An exposed proline at the start of a helix is the landmark of this site on a DtxR-family metal-dependent repressor from Butyrivibrio. An arginine lies on either side of it, and nearby is a largely nonpolar patch formed by helix and strand residues.

The target sequence: MALQESGEMYLETIYVLSQTHTNVRAIDIGEELGYSRPSVSRAMHLLKDEGLIKIDEYGFVKLSEAGAVLAKRIYERHTVLTDVLMDLGVDEKTASEDACRIEHYISDTTFDAIKAHRAKYGNK

The starting nanobody (VHH): QLQLVESGGGLVQAGGSMRLSCAASGSISGYIYGWHRQAPGKQRELVAAIQGDGTDPDDSVKGRFTISRDNTKNTVYLQMNSLKVEDTAVYYCARGDFEQLVYDYWGQGTQVTVSS

Here is the predicted structure of the unmutated complex.
């Protein structure tokens, strides 16, 4: 569980960085997450071996098709959970931090139910 | 061209300790160094990595193995404690470039055999 959740944090981070960077480097990922260079390097090789990222000859990191699907889903989890927590009265900073803690541990079944409930009954 | 020479392997009883050394022919500053291992019939796996003061042991060895370095001796170490039979493998030292995420220099390996 913890290893899978860590991999999801990396995929989400790569997705977010690729929205503002033409090329995503391991240094960018490490700075965003506050992790040591050896830890980032090991994580990138593991994700590449799992087919979730590609690393080119210059060391630039890109999401694979499978990796992008997962990263977009995790990112959607973050935004939906943050909004739900804010709807319950949690301040934005706390809601975002807690959403980040929750998003990697809940099942797809639970998240889909939360999203559907919000779409049906949510504040707009 | 960079050369990496591993030493310190051999036969050890389960529960014992062993220290591997990786002597580099040049400065080790600024590079990732990793200890990898390959057991018979298995793929090579990263055991622990170091760059600067940052270290990252694999979960399977965390708490038992410690990677360290001595820049004045251009040497990277792997201290292995509480050894288990499943730690039996050929251990390789490798240098990587964090910017390119590749290990491009490898030693010849040193055998570690853990007997029950």
């Amino acid at each position: 569980m913890a290893l899978q959740e860590s991999g999801e944090m990396y995929l989400e981070t790569i997705y977010v960085l690729s929205q503002t960077h033409t090329n995503v480097r391991a240094i960018d990922i490490g700075e965003e997450l506050g992790y040591s260079r050896p830890s980032v390097s090991r994580a990138m090789h593991l994700l590449k071996d799992e087919g979730l990222i590609k690393i080119d000859e210059y060391g630039f990191v890109k999401l694979s098709e499978a990796g992008a699907v997962l990263a977009k889903r995790i990112y959607e989890r973050h935004t939906v959970l943050t909004d739900v927590l804010m709807d319950l009265g949690v301040d934005e900073k706390t809601a975002s931090e807690d959403a980040c803690r929750i998003e990697h541990y809940i099942s797809d079944t639970t998240f889909d139910a939360i999203k559907a409930h919000r779409a049906k009954y949510g504040n707009k | 061209q960079l050369q990496l020479v591993e030493s310190g392997g051999g036969l050890v009883q389960a529960g014992g300790s062993m220290r591997l050394s990786c002597a580099a022919s040049g400065s080790i500053s600024g590079y990732i160094y990793g200890w990898h291992r390959q057991a018979p019939g298995k793929q090579r796996e990263l055991v622990a990595a170091i760059q600067g003061d940052g270290t990252d042991p694999d979960d399977s060895v965390k708490g038992r193995f410690t990677i360290s370095r001595d820049n004045t001796k251009n040497t990277v170490y792997l201290q292995m404690n509480s050894l288990k039979v499943e730690d039996t493998a050929v251990y390789y030292c490798a240098r990587g470039d964090f910017e390119q995420l590749v290990y491009d220099y490898w030693g010849q390996g040193t055998q570690v055999t853990v007997s029950s």

Positions count from 1 along these sequences, not by Kabat or IMGT. All structures are predicted, and designs are ranked by a computational score, not by experiment. Each trial changes one binder residue in the best design so far. The start has no confident pose, so its placement on the target cannot be trusted. In close-ups, the old side chain is gray, the new one orange and the target's residues blue.

## Trial 1: Phe98 to methionine

Replacing Phe98 in CDR3 with methionine ranked worse than the start. The edit trades an aromatic ring for a flexible nonpolar chain, but neither design has a confident pose, so contacts cannot explain the result.

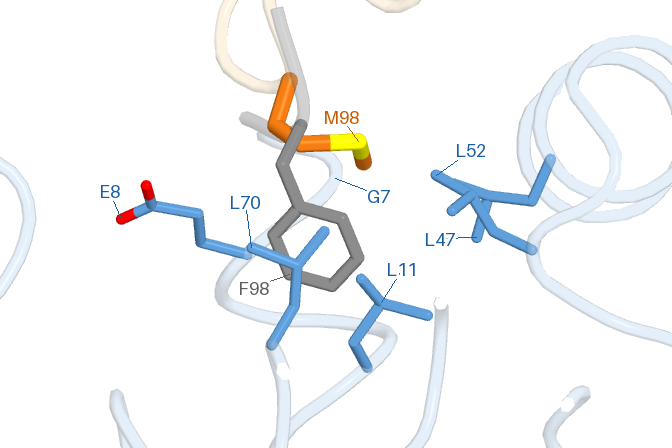
Phe98 to methionine, with the old binder laid onto the new pose and target Gly7, Glu8, Leu11, Leu47, Leu52 and Leu70 drawn. Here and below, any dashes link polar atoms that lie close in one sampled model; the text follows the consensus of the predictions, so the two can differ.

## Trial 2: Val102 to histidine

Histidine in place of CDR3's Val102 ranked about the same, and the start was kept. The larger, more polar side chain left the pose uncertain.

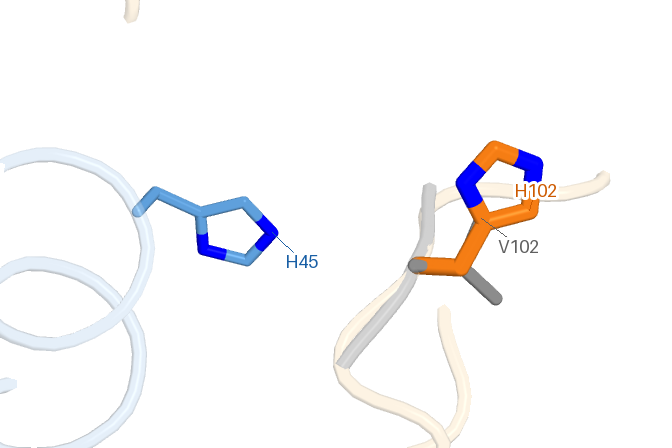
Val102 to histidine, shown with target His45.

## Trial 3: Phe98 to isoleucine

Changing Phe98 to isoleucine ranked worse. Isoleucine is also hydrophobic, but it branches close to the backbone and lacks a flat ring. Without a confident pose, it is unclear which difference mattered.

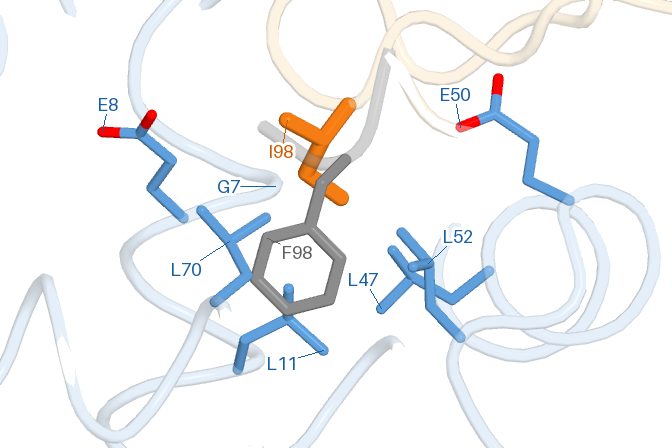
Phe98 to isoleucine, with the old binder laid onto the new pose.

## Trial 4: Leu101 to proline

Proline at Leu101 in CDR3 ranked worse. It restricts the backbone and removes an amide hydrogen, which may disturb the loop, though there is no reliable pose to check this against.

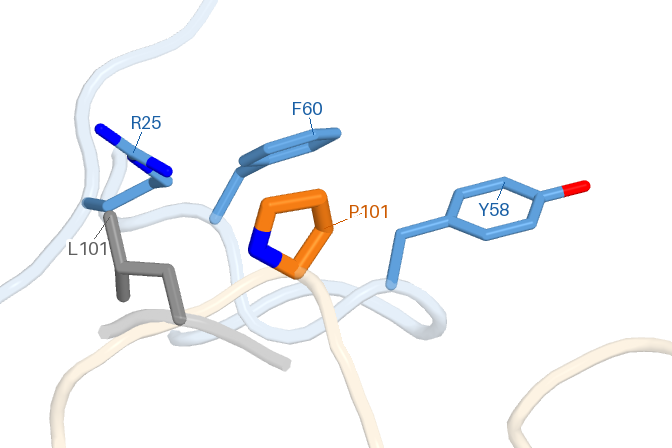
Leu101 to proline with target Arg25, Tyr58 and Phe60, the old binder overlaid on the new pose.

## Trial 5: Leu101 to arginine

Swapping Leu101 for arginine also ranked worse. A long, charged side chain replaced a nonpolar one, and the placement remained uncertain.

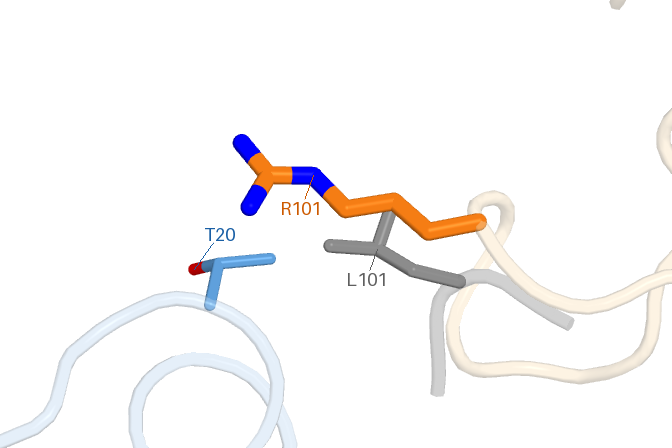
Leu101 to arginine with target Thr20, the old binder overlaid on the new pose.

## Trial 6: Thr55 to phenylalanine

Phenylalanine in place of Thr55 ranked worse. This puts a bulky ring where CDR2 had a small polar group, with no dependable contacts to account for the drop.

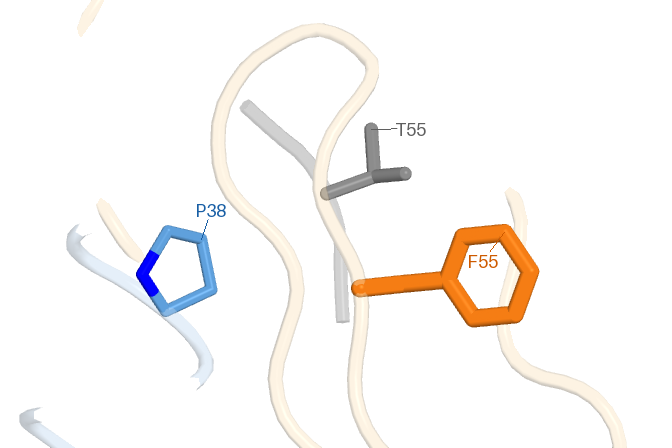
Thr55 to phenylalanine, shown with target Pro38.

## Trial 7: Phe98 to leucine

Changing Phe98 to leucine ranked worse, again without a confident pose. Methionine, isoleucine and leucine have all fallen below phenylalanine, which suggests that being hydrophobic is not enough here.

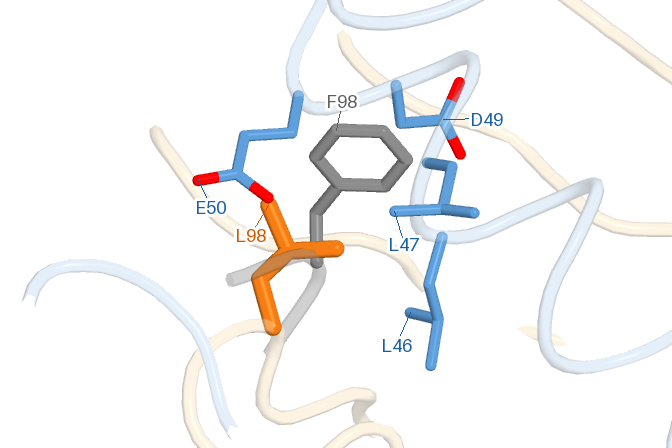
Phe98 to leucine with target Leu46, Leu47, Asp49 and Glu50, the old binder overlaid on the new pose.

## Trial 8: Gln51 to tryptophan

Replacing Gln51 in CDR2 with tryptophan ranked worse. Exchanging an amide for a large aromatic surface did not settle the pose, so the cause is unresolved.

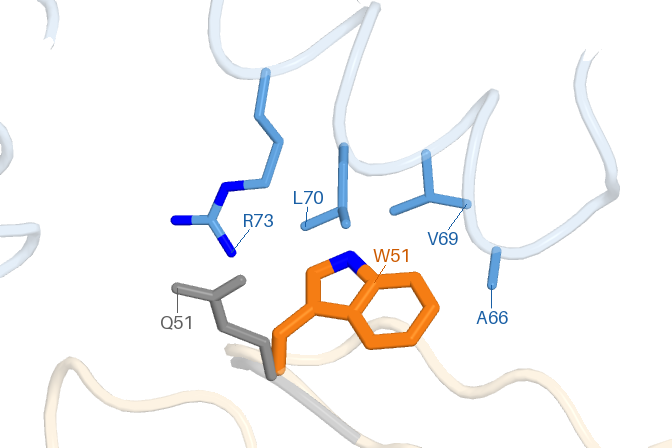
Gln51 to tryptophan with target Ala66, Val69, Leu70 and Arg73, the old binder overlaid on the new pose.

## Trial 9: Leu101 to glycine

Glycine at Leu101 ranked worse and gave no confident pose. Proline, arginine and glycine have little in common, so the simplest inference is that losing leucine is itself the cost.

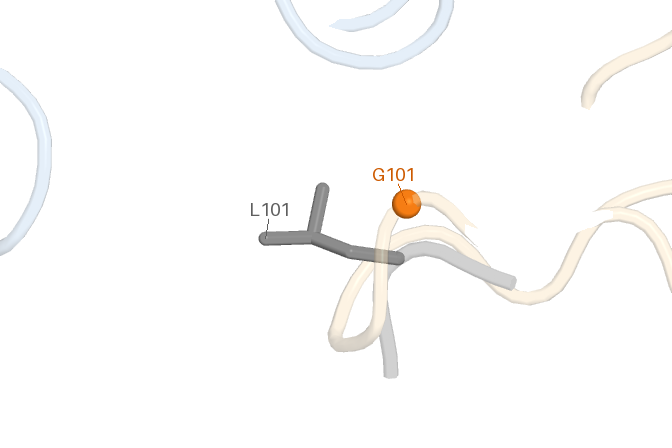
Leu101 to glycine, with the old binder laid onto the new pose and no target residue close enough to draw.

## Trial 10: Ile32 to glutamate

Changing Ile32 in CDR1 to glutamate ranked worse. A carboxylate is harder to bury than a hydrocarbon side chain, but the uncertain pose cannot show whether that was the reason.

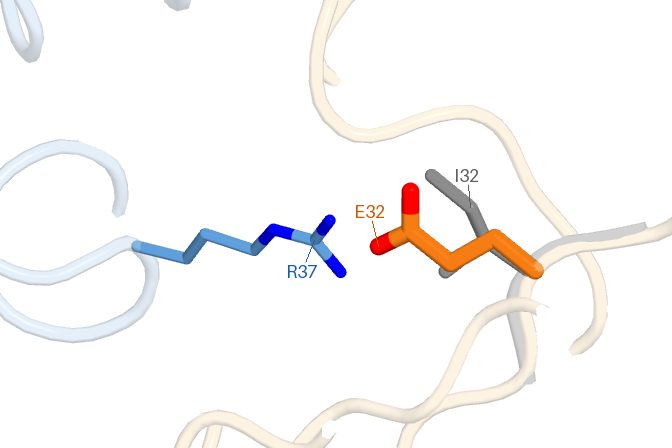
Ile32 to glutamate with target Arg37, the old binder overlaid on the new pose.

## Trial 11: Ala49 to tyrosine

Tyrosine in place of Ala49, at the beginning of CDR2, ranked worse. The much larger side chain might crowd its neighbors, although no confident pose is available to show this.

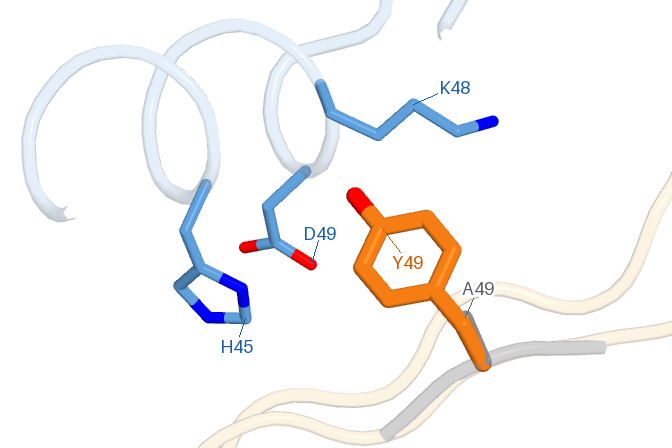
Ala49 to tyrosine with target His45, Lys48 and Asp49, the old binder overlaid on the new pose.

## Trial 12: Gly54 to aspartate

Replacing Gly54 in CDR2 with aspartate ranked far better and became the new best. The nanobody now has a confident pose, in which its Asp54 packs against the target's Ser36 and Pro38, where a loop runs into a helix.

Aspartate suits such a spot, because the amino end of a helix carries a partial positive charge. It also allows fewer backbone conformations than glycine and may steady CDR2. Either explanation is an inference, since Asp54 shows only packing, with no salt bridge or hydrogen bond to the target.

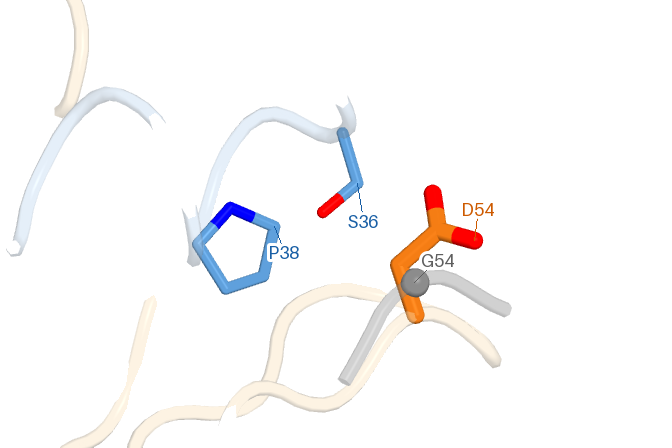
Gly54 to aspartate, shown with target Ser36 and Pro38.

## Trial 13: Gln51 to aspartate

Changing Gln51 to aspartate ranked better, and this design took the lead. Glutamine already lay against the target's Arg37 and Pro38. Aspartate keeps both contacts and adds a salt bridge to Arg37. Pairing a negative charge with that arginine plausibly improves on a neutral amide, though it does not establish that the position requires a charge.

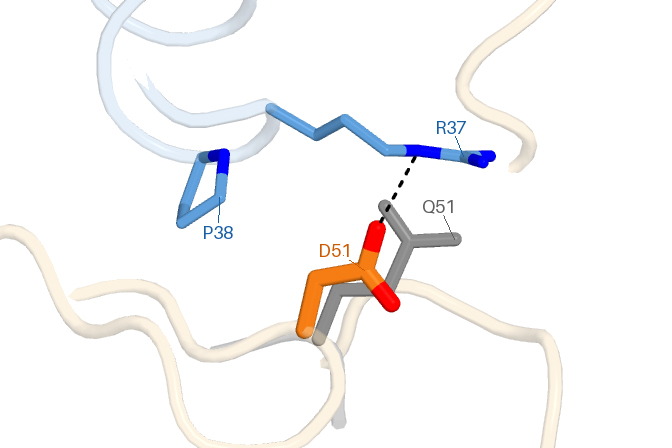
Gln51 to aspartate, shown with target Arg37 and Pro38.

## Trial 14: Phe98 to glycine

Glycine in place of Phe98 ranked far worse than the running best. The phenylalanine ring had rested on the target's Ala26, Ile27, Arg37, Val40 and Ser41, spanning two helical segments. Glycine has nothing to cover that surface with, and the confident pose disappeared. The ring probably serves as an anchor, consistent with the lower rankings of its earlier replacements.

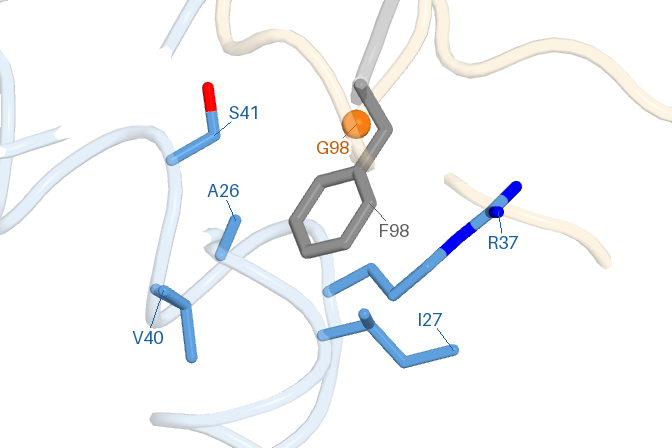
Phe98 to glycine, shown with target Ala26, Ile27, Arg37, Val40 and Ser41.

## Trial 15: Leu101 to proline

Proline at Leu101, now tried with Asp51 and Asp54 present, ranked far worse. Leucine had packed against the target's Ala26, Ser41, Met44 and Ile55, while its backbone formed a hydrogen bond with His45. The proline variant has no confident pose. Its compact ring probably cannot reach across this mostly nonpolar patch, and it may also bend the backbone away from His45.

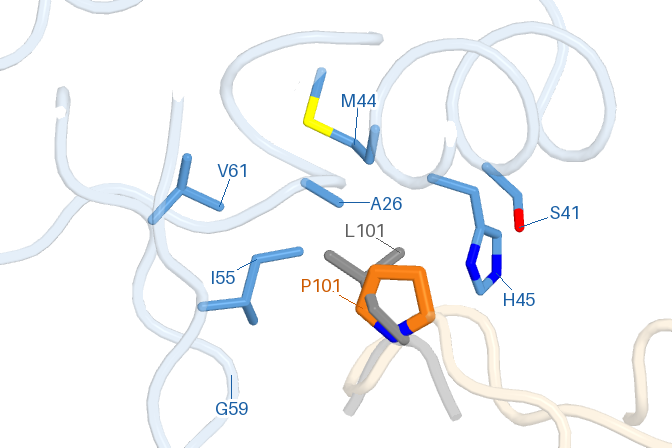
Leu101 to proline, shown with target Ala26, Ser41, Met44, His45, Ile55, Gly59 and Val61.

## Trial 16: Phe98 to proline

Changing Phe98 to proline ranked far worse. The confident pose was lost, along with the aromatic packing around the target's Ile27 and Val40. Since rigid proline and flexible glycine fared alike, the missing phenyl ring is a likelier cause than loop stiffness alone.

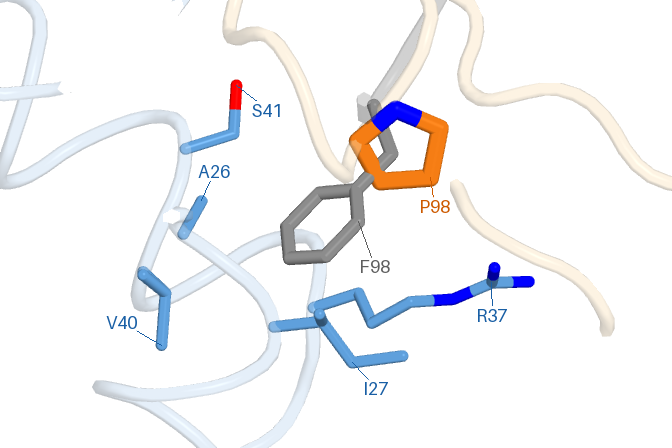
Phe98 to proline, shown with target Ala26, Ile27, Arg37, Val40 and Ser41.

## Trial 17: Asp56 to tryptophan

Replacing Asp56 in CDR2 with tryptophan ranked far worse. Aspartate had touched the target's Pro38, Ser39 and Arg42, making a hydrogen bond with the serine and a salt bridge with the arginine. Tryptophan still leans on Pro38 and Arg42 but makes neither polar interaction. The binder's Asp58 also loses its salt bridge to Arg42. The drop likely reflects disruption of this whole polar network, which extends beyond the edited residue.

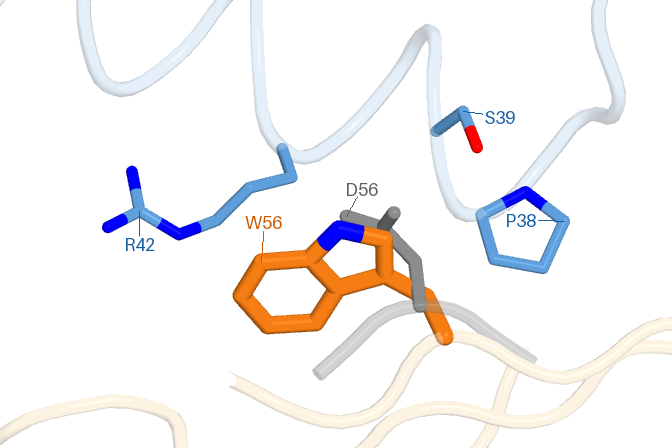
Asp56 to tryptophan, shown with target Pro38, Ser39 and Arg42.

## Trial 18: Asp51 to tryptophan

Tryptophan in place of Asp51 ranked about the same, so aspartate stayed. Packing on the target's Arg37 and Pro38 persists, while the salt bridge goes and is evidently dispensable. A broad aromatic face can lie well against arginine and proline, which may compensate. Tryptophan here had ranked below glutamine in the starting design, so its effect appears to depend on the rest of the binder.

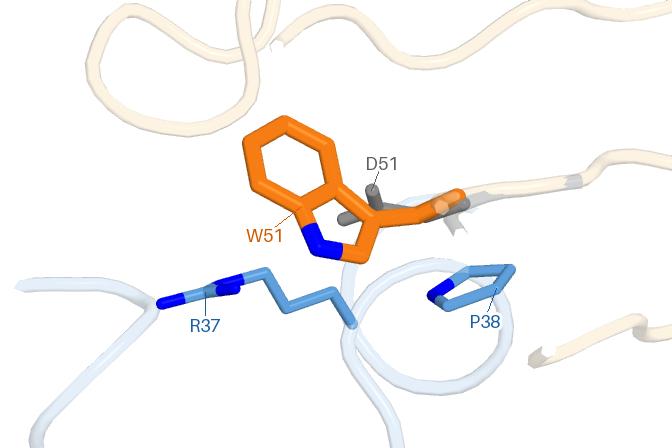
Asp51 to tryptophan, shown with target Arg37 and Pro38.

## Trial 19: Gln100 to arginine

Changing Gln100 in CDR3 to arginine ranked better and gave a new best. Glutamine had packed on the target's Tyr58, whereas arginine only grazes the target stretch of Ile55, Asp56, Glu57, Tyr58 and Gly59. A positive charge near those two acidic residues could be favorable, but no salt bridge is predicted, and these slight contacts do not explain the result.

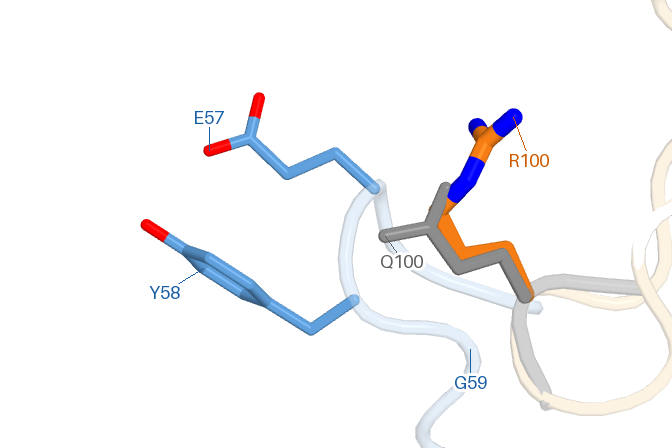
Gln100 to arginine, shown with target Glu57, Tyr58 and Gly59.

## The resulting design

The best design overall: QLQLVESGGGLVQAGGSMRLSCAASGSISGYIYGWHRQAPGKQRELVAAIDGDDTDPDDSVKGRFTISRDNTKNTVYLQMNSLKVEDTAVYYCARGDFERLVYDYWGQGTQVTVSS

It differs from the start by Asp51, Asp54 and Arg100 and ranked far better. Its predicted interface is moderately confident, and whether it really binds is unknown.

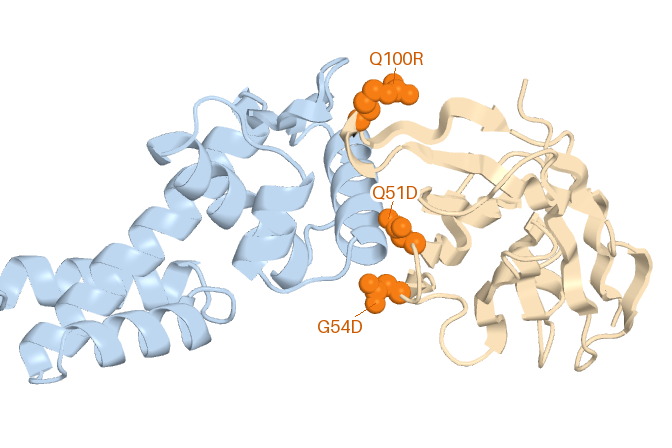
The whole final complex, with the target pale blue, the binder pale orange and the side chains that differ from the start as orange spheres.

## What this target wants from a binder

The predictions favor nonpolar anchors in CDR3 alongside an acidic CDR2. The binder's Phe98 covers the surface around target Ala26, Ile27 and Val40, and its Leu101 extends that packing to target Met44 and Ile55. Every replacement tried at either position ranked lower, including other hydrophobic residues at 98.

Around the target's Pro38, the predictions favor short acidic side chains. The binder's Asp54 sits at the start of the helix and was the single change that brought a confident pose. Its Asp56 engages target Ser39 and shares target Arg42 with the binder's Asp58. Position 51 is more tolerant, taking aspartate or tryptophan against target Arg37, and at the edge of the interface position 100 ranks better with arginine than glutamine. The binder's Ile32 and framework Leu46 add packing on target Pro38 and Arg42 respectively, though Leu46, like Asp58, was never varied.

The changes most clearly disfavored are removing the ring at 98, putting proline at 101 and trading Asp56 for a bulky aromatic. Glutamate at 32, tyrosine at 49 and phenylalanine at 55 also ranked lower, but they are weaker warnings because they were tried only in designs with no confident pose.